# A helical minibinder against a Corallococcus exo-alpha-sialidase

A binder at this site must cover nonpolar surface that lies among charged side chains and exposed backbone. Burying the former releases water, but burying a polar group is costly unless it finds a partner. The target is an exo-alpha-sialidase from Corallococcus sp. CA049B, possibly a single domain of it, and the binder has 68 residues. All structures and binding outcomes here are computational estimates, not measurements.

Target sequence: MALGLGQYILDCYALNVASERETWFYSYSDFPLVRMRPGQPSTVWSSPVHGARAIAVNDTHVLFGGNYDDKPLLQLYRLDYRGHQRLGPVARVVLTDETGRAWQPSWLKGRGPWLHGAEGTRHFRVHLEELLARAGAT

Starting binder: NISNDDFYKLGIKYNAEDIIEEGDKKSKKKAAKIYDKYVLSGKKYSEKEYLKALKKLRKLLKKNGLWP

Predicted starting complex, target first:
Amino acid sequence: MALGLGQYILDCYALNVASERETWFYSYSDFPLVRMRPGQPSTVWSSPVHGARAIAVNDTHVLFGGNYDDKPLLQLYRLDYRGHQRLGPVARVVLTDETGRAWQPSWLKGRGPWLHGAEGTRHFRVHLEELLARAGAT
Amino acid sequence: NISNDDFYKLGIKYNAEDIIEEGDKKSKKKAAKIYDKYVLSGKKYSEKEYLKALKKLRKLLKKNGLWP
């Protein structure tokens, strides 16, 4: 790793303070997804998602909000803790409003397993486990 | 590895900024004091002190509809 962890934090695309003792970030250089816990080595996954603007997380999955080209695209991946630490694709979902139009959020933010976003005065939030359940049903 | 101080300062900074930007007036003032003390001061604190600060920030986030 050519850059220190502090450098990654300053230049990260997305950060999620999941609890007082667990923070995740997703960074520009080489697109790592990183889980940090105090007193423990960080866990690093290689992410195939480029330019995501937010992450929602739990112990088994990560939900990426947006990418360089597709603000409303949500991408759900399974965390692999075995060697190589890769992300396994689960689902790709375009969030739509009640009329079926795709959300065009002006901001996205992850808070633990929740992904929040807003378009003007309209807000949404999605729990990654709800998306996981829907993916399993289809 | 991130140091414990840097880890906790990052979490405090990130949560306090949400409240400073989006919280009610009273919560913004409280979050700004926490941010100044634990992040901008450059001082180191015990893990217990950091956790207490993060707990307080989580309460302020919940009060303002910013958590979850």

Each candidate is made from the best design so far and compared with it. Mutations are always in the binder; three-letter names denote target residues unless marked as the binder's.

## The strand and loop from Leu15 to Arg21

The first candidate changes tyrosine 14 to asparagine. The tyrosine lies against Leu15, Val17 and Lys109 and hydrogen-bonds to the Leu15 backbone. The mutation is predicted to stabilize the complex and is kept. Asparagine still touches Leu15 and Val17 and hydrogen-bonds to Lys109, while binder Arg58 gains a salt bridge with Glu20. A compact polar side chain may fit this spot more easily than a ring.

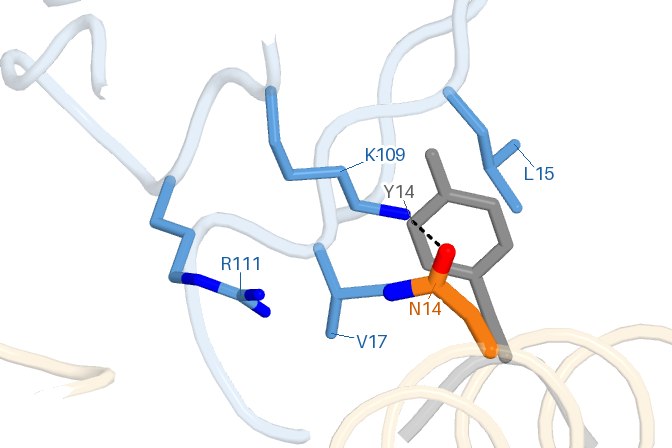
Tyrosine 14 to asparagine near Leu15, Val17, Lys109 and Arg111, with the old side chain gray, the new one orange and target residues blue. The close-ups each come from a single predicted structure, whose polar contacts are dashed; some don't hold up in repeat predictions, and the text doesn't count them.

Next come asparagine 4 to aspartate and leucine 51 to isoleucine. The asparagine grazes Pro38 and Gly39; the leucine rests against Glu20 and Arg21. The modelled interaction gets stronger, and both are carried forward. Aspartate hydrogen-bonds to the Gly39 backbone, and isoleucine retains leucine's partners. Either the bond or a subtly different fit could be responsible.

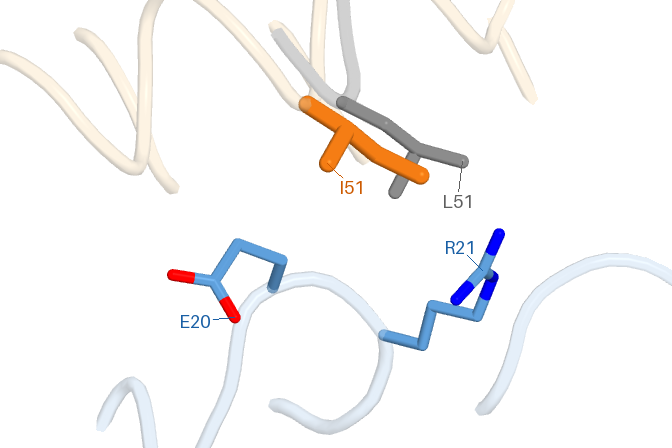
Leucine 51 to isoleucine beside Glu20 and Arg21.

Asparagine 15 to tryptophan is paired with proline 68 to asparagine. The original residues touch Val17 and the Trp114–Arg125 patch, respectively. The pair is computed to be favorable and joins the design. Tryptophan spreads across Val17, Ser19 and Glu20 and hydrogen-bonds to the Val17 backbone. Binder Asn68 stays against Trp114 and makes a backbone hydrogen bond to Arg125, though binder Asn14 loses its bond to Lys109. The indole plausibly contributes by combining broad coverage with a hydrogen-bond donor.

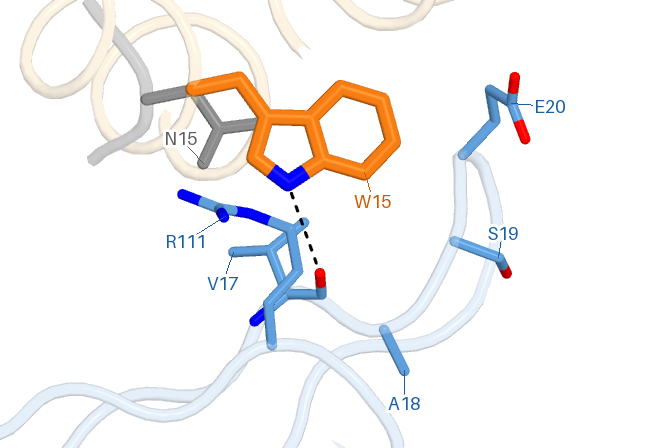
Asparagine 15 to tryptophan near Val17, Ala18, Ser19, Glu20 and Arg111.

## The binder's termini and neighboring helices

Another candidate changes leucine 54 to valine and leucine 66 to glutamate. The former touches Glu20, and the latter's backbone hydrogen-bonds to Arg111. This is predicted to destabilize the complex severely and is discarded. Both contacts survive, but binder Trp15, Ile51 and Asn68 lose their packing against Glu20, Arg21 and Trp114, respectively. The leucines may help hold the binder's surface in shape.

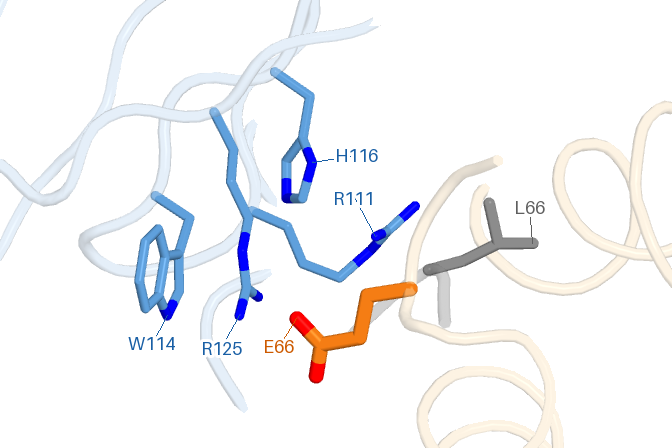
Leucine 66 to glutamate near Arg111, Trp114, His116 and Arg125.

Aspartate 4 to proline accompanies glutamate 22 to arginine. Here the aspartate touches Pro38, and the glutamate has no lasting partner. Predicted binding is essentially unchanged, so neither stays. Proline loses touch with the target, while arginine reaches Trp107 but brings positive charge near Lys109. Gains and costs may cancel.

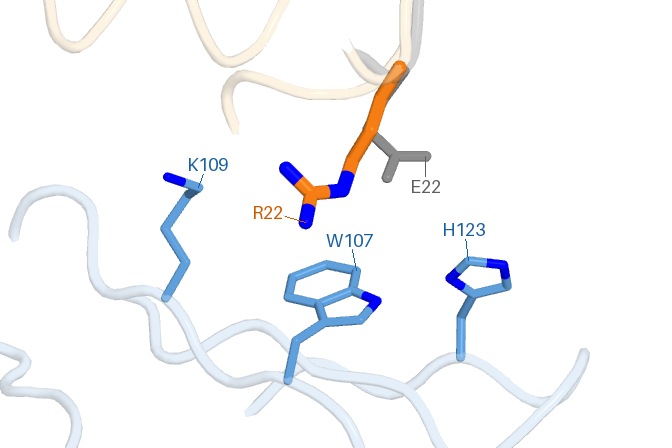
Glutamate 22 to arginine near Trp107, Lys109 and His123.

Isoleucine 2 to valine is tried with aspartate 18 to asparagine. The isoleucine brushes Tyr8 and Met36; the aspartate forms salt bridges with Lys109 and Arg111. The pair is computed to be neutral and is left behind. Valine meets Leu5 and Met36, and asparagine hydrogen-bonds to Arg111. The salt bridges appear replaceable, perhaps because water competes for them.

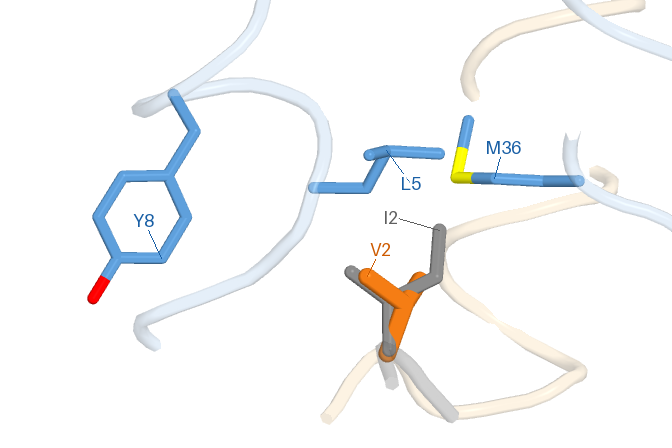
Isoleucine 2 to valine near Leu5, Tyr8 and Met36.

Phenylalanine 7 to leucine alters a residue nestled among Arg21, Glu22, Thr23, Met36 and Pro38. The modelled interaction holds steady, and phenylalanine remains. Leucine reaches only Thr23, Met36 and Pro38, suggesting that nonpolar contact there matters more than aromaticity.

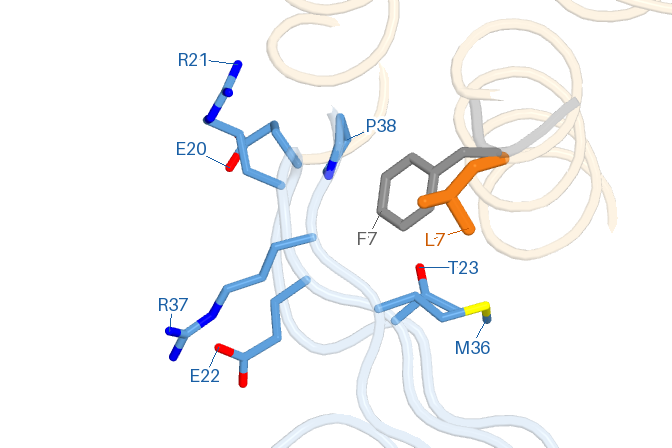
Phenylalanine 7 to leucine near Arg21, Glu22, Thr23, Met36 and Pro38.

## The Leu5 helix and the Lys109–Arg111 surface

The next mutations are lysine 13 to leucine and aspartate 18 to tyrosine. The lysine touches Leu5, and the aspartate pairs with Lys109 and Arg111. Together they are expected to help, and both are adopted. Leucine covers Leu5 and Ile9; tyrosine lies against Trp107, Lys109 and His116, hydrogen-bonding to the histidine. Binder Glu22 also gains a hydrogen bond to His123, and the backbones of binder Gly65 and Trp67 bond to Arg125 and Arg111, respectively. Added nonpolar burial probably outweighs the lost salt bridges, though neither mutation is tested alone.

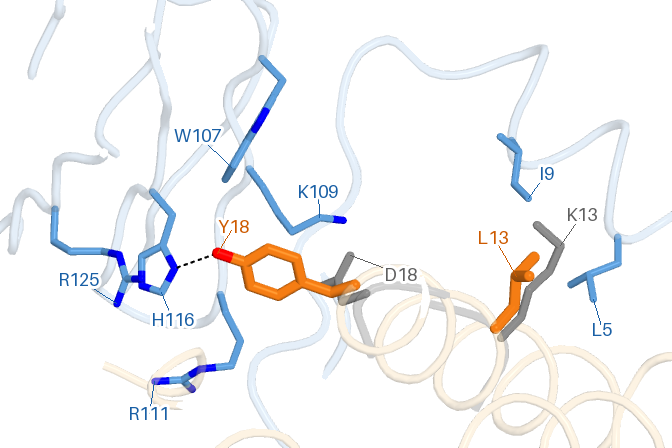
Aspartate 18 to tyrosine and lysine 13 to leucine, with Leu5, Ile9, Trp107, Lys109, Arg111 and His116.

Tryptophan 67 to arginine replaces a residue that leans on Arg111 and hydrogen-bonds to it through the backbone. The modelled interaction gets weaker, so tryptophan stays. The new arginine scarcely reaches Arg111, and binder Tyr18 shifts toward Arg111, losing its contacts with Trp107 and Lys109 and its bond to His116. An aromatic ring likely suits this cationic neighbor better than another positive charge.

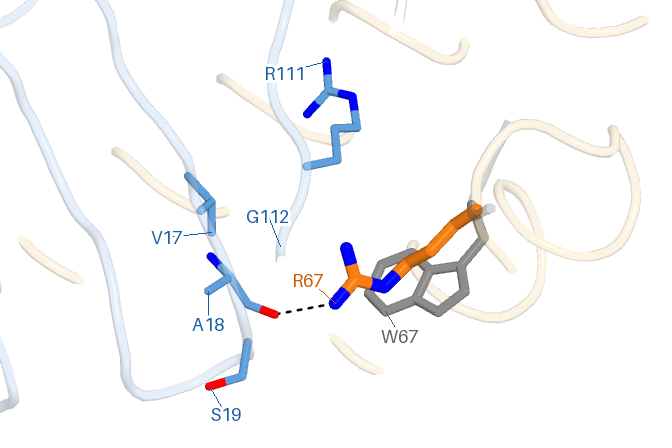
Tryptophan 67 to arginine near Val17, Ala18, Ser19 and Arg111.

## The binder's first helix at Pro38 and Val17

Tyrosine 8 to phenylalanine removes the hydroxyl from a ring resting on Pro38. The computed effect is negligible, and the mutation is not retained. Phenylalanine keeps that contact, so the hydroxyl seems dispensable.

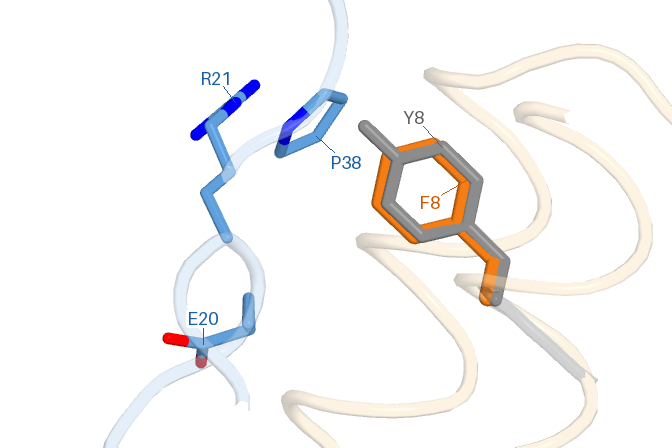
Tyrosine 8 to phenylalanine near Glu20, Arg21 and Pro38.

Asparagine 14 to phenylalanine is combined with tryptophan 15 to threonine. The asparagine touches Leu15 and Val17; the tryptophan spans Val17, Ser19 and Glu20 and bonds to the Val17 backbone. The combination is expected to hurt badly and is dropped. Phenylalanine touches only Leu15, and threonine merely skims Val17. Losing the indole and returning a ring to position 14 may both contribute.

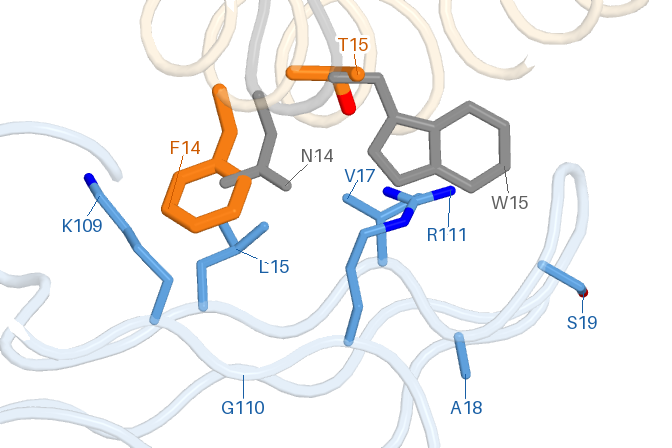
Tryptophan 15 to threonine and asparagine 14 to phenylalanine near Leu15, Val17, Ser19, Lys109 and Arg111.

Tryptophan 15 to leucine changes the residue spanning Val17, Ser19 and Glu20 on its own. This is computed to be strongly unfavorable and is rejected. Leucine touches Val17 and Arg111 but loses Ser19, Glu20 and the backbone hydrogen bond. Hydrophobicity alone seems insufficient: the indole's breadth, its NH group, or both appear to matter.

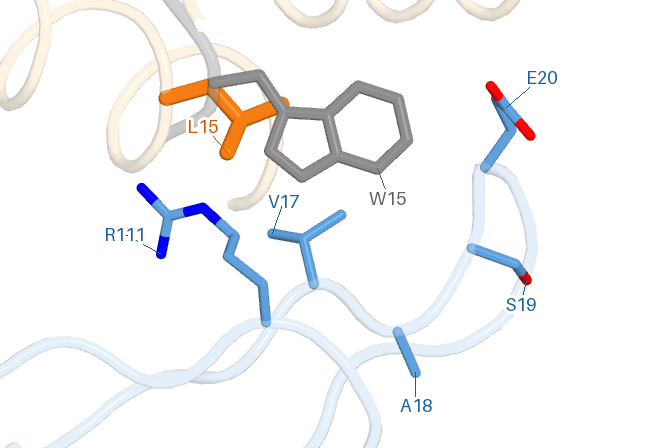
Tryptophan 15 to leucine near Val17, Ser19, Glu20 and Arg111.

## Around Arg125, Leu5 and Arg21

Glycine 65 to arginine adds a side chain where the binder's backbone bonds to Arg125. The prediction hardly moves, and glycine is kept. The bond persists, consistent with a contact that needs only the main chain.

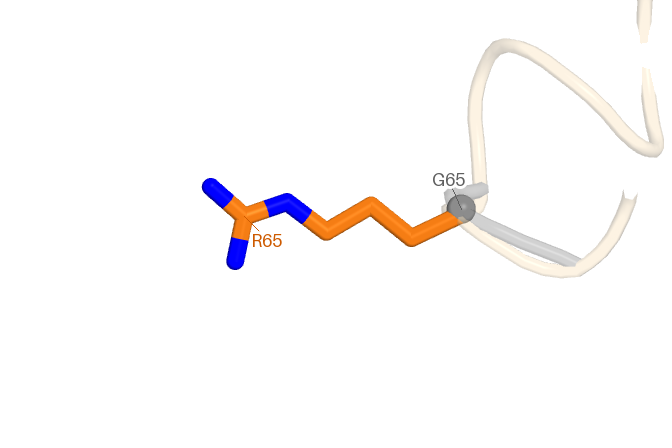
Glycine 65 to arginine, with no target residue near enough to draw.

Lysine 9 to isoleucine changes a residue touching Leu5. It is expected neither to help nor to hurt and is set aside. Isoleucine finds no steady partner, suggesting that this contact contributes little.

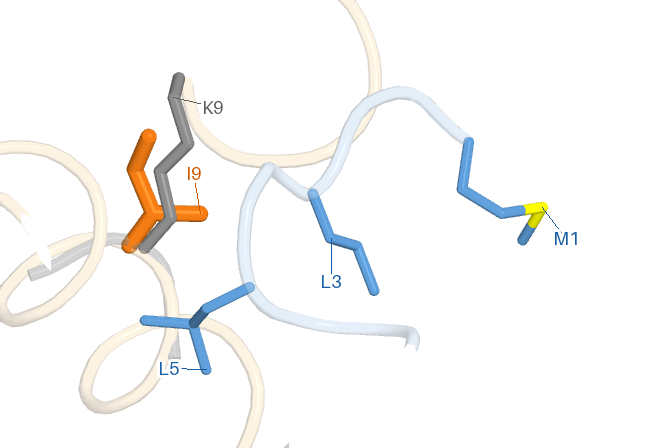
Lysine 9 to isoleucine near Met1, Leu3 and Leu5.

Tyrosine 8 to leucine comes with leucine 13 to tyrosine. The original ring contacts Pro38, and the original leucine covers Leu5 and Ile9. The modelled interaction gets much weaker, and neither is kept. The binder shifts position, with the new leucine just grazing Glu20 and the new tyrosine lacking stable contact. Each patch may need its own side-chain shape, but the effects cannot be separated.

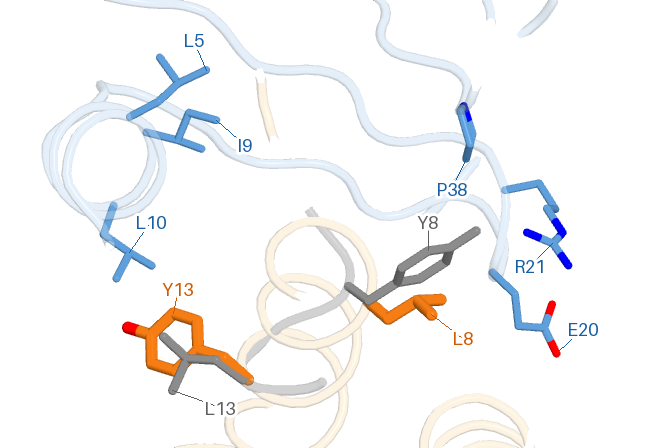
Leucine 13 to tyrosine and tyrosine 8 to leucine, with Leu5, Ile9, Glu20, Arg21 and Pro38.

Isoleucine 2 to lysine places a charge on a residue now touching Tyr8. Computed stability stays about level, so isoleucine remains. Lysine makes no lasting contact, implying that this position adds little.

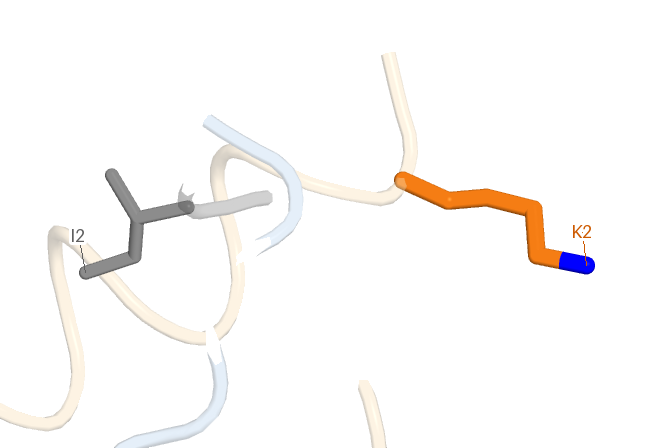
Isoleucine 2 to lysine, with the old binder laid onto the new pose and no target residue near enough to draw.

Glutamate 47 to tyrosine is paired with arginine 58 to serine. The glutamate lightly touches Arg21, and the arginine forms a salt bridge with Glu20. The pair is predicted to destabilize the complex greatly and is not adopted. Tyrosine hydrogen-bonds to Arg21, but serine loses the target and binder Ile51 slips off Arg21. The missing salt bridge is a plausible cause, although tyrosine's bulk could also interfere.

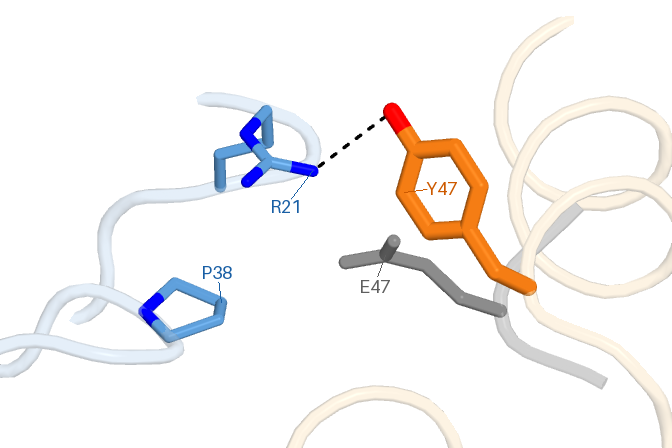
Glutamate 47 to tyrosine near Arg21 and Pro38.

## The assembled interface

The best design overall is the candidate that introduces binder Leu13 and Tyr18, inheriting Asp4, Asn14, Trp15, Ile51 and Asn68. Its predicted binding is far stronger than the starting design's, and its interface is modelled with confidence.

Final binder: NISDDDFYKLGILNWAEYIIEEGDKKSKKKAAKIYDKYVLSGKKYSEKEYIKALKKLRKLLKKNGLWN

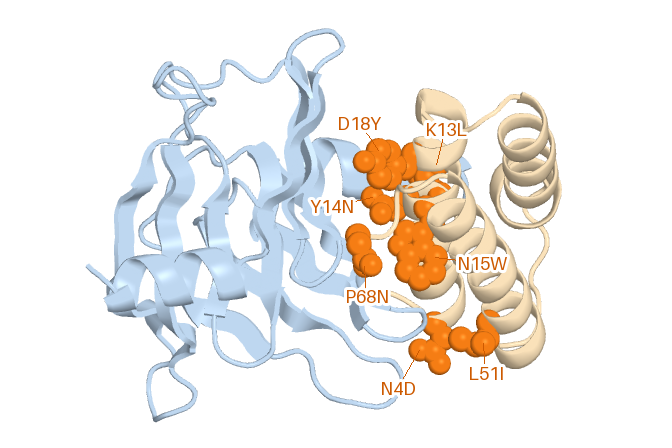
The final complex, with the target pale blue, the binder pale orange and side chains that differ from the start as orange spheres.

The predictions favor a first helix that matches each patch in turn. The clearest preferences are tryptophan at binder position 15, across Val17, Ser19 and Glu20, and asparagine over tyrosine at 14. Position 7 accepts phenylalanine or leucine, and position 8 either phenylalanine or tyrosine. Leucine at 13 and tyrosine at 18 are favored together, covering Leu5 and Ile9 and the Trp107–His116 surface.

Elsewhere, the models favor tryptophan at 67 against Arg111 and, on evidence from paired mutations, isoleucine at 51, leucines at 54 and 66, asparagine at 68, and arginine at 58 opposite Glu20. Positions 2, 9 and 65 tolerate the substitutions tried. The predictions argue against shrinking position 15, placing arginine at 67, or exchanging the aromatic and aliphatic residues at 8 and 13.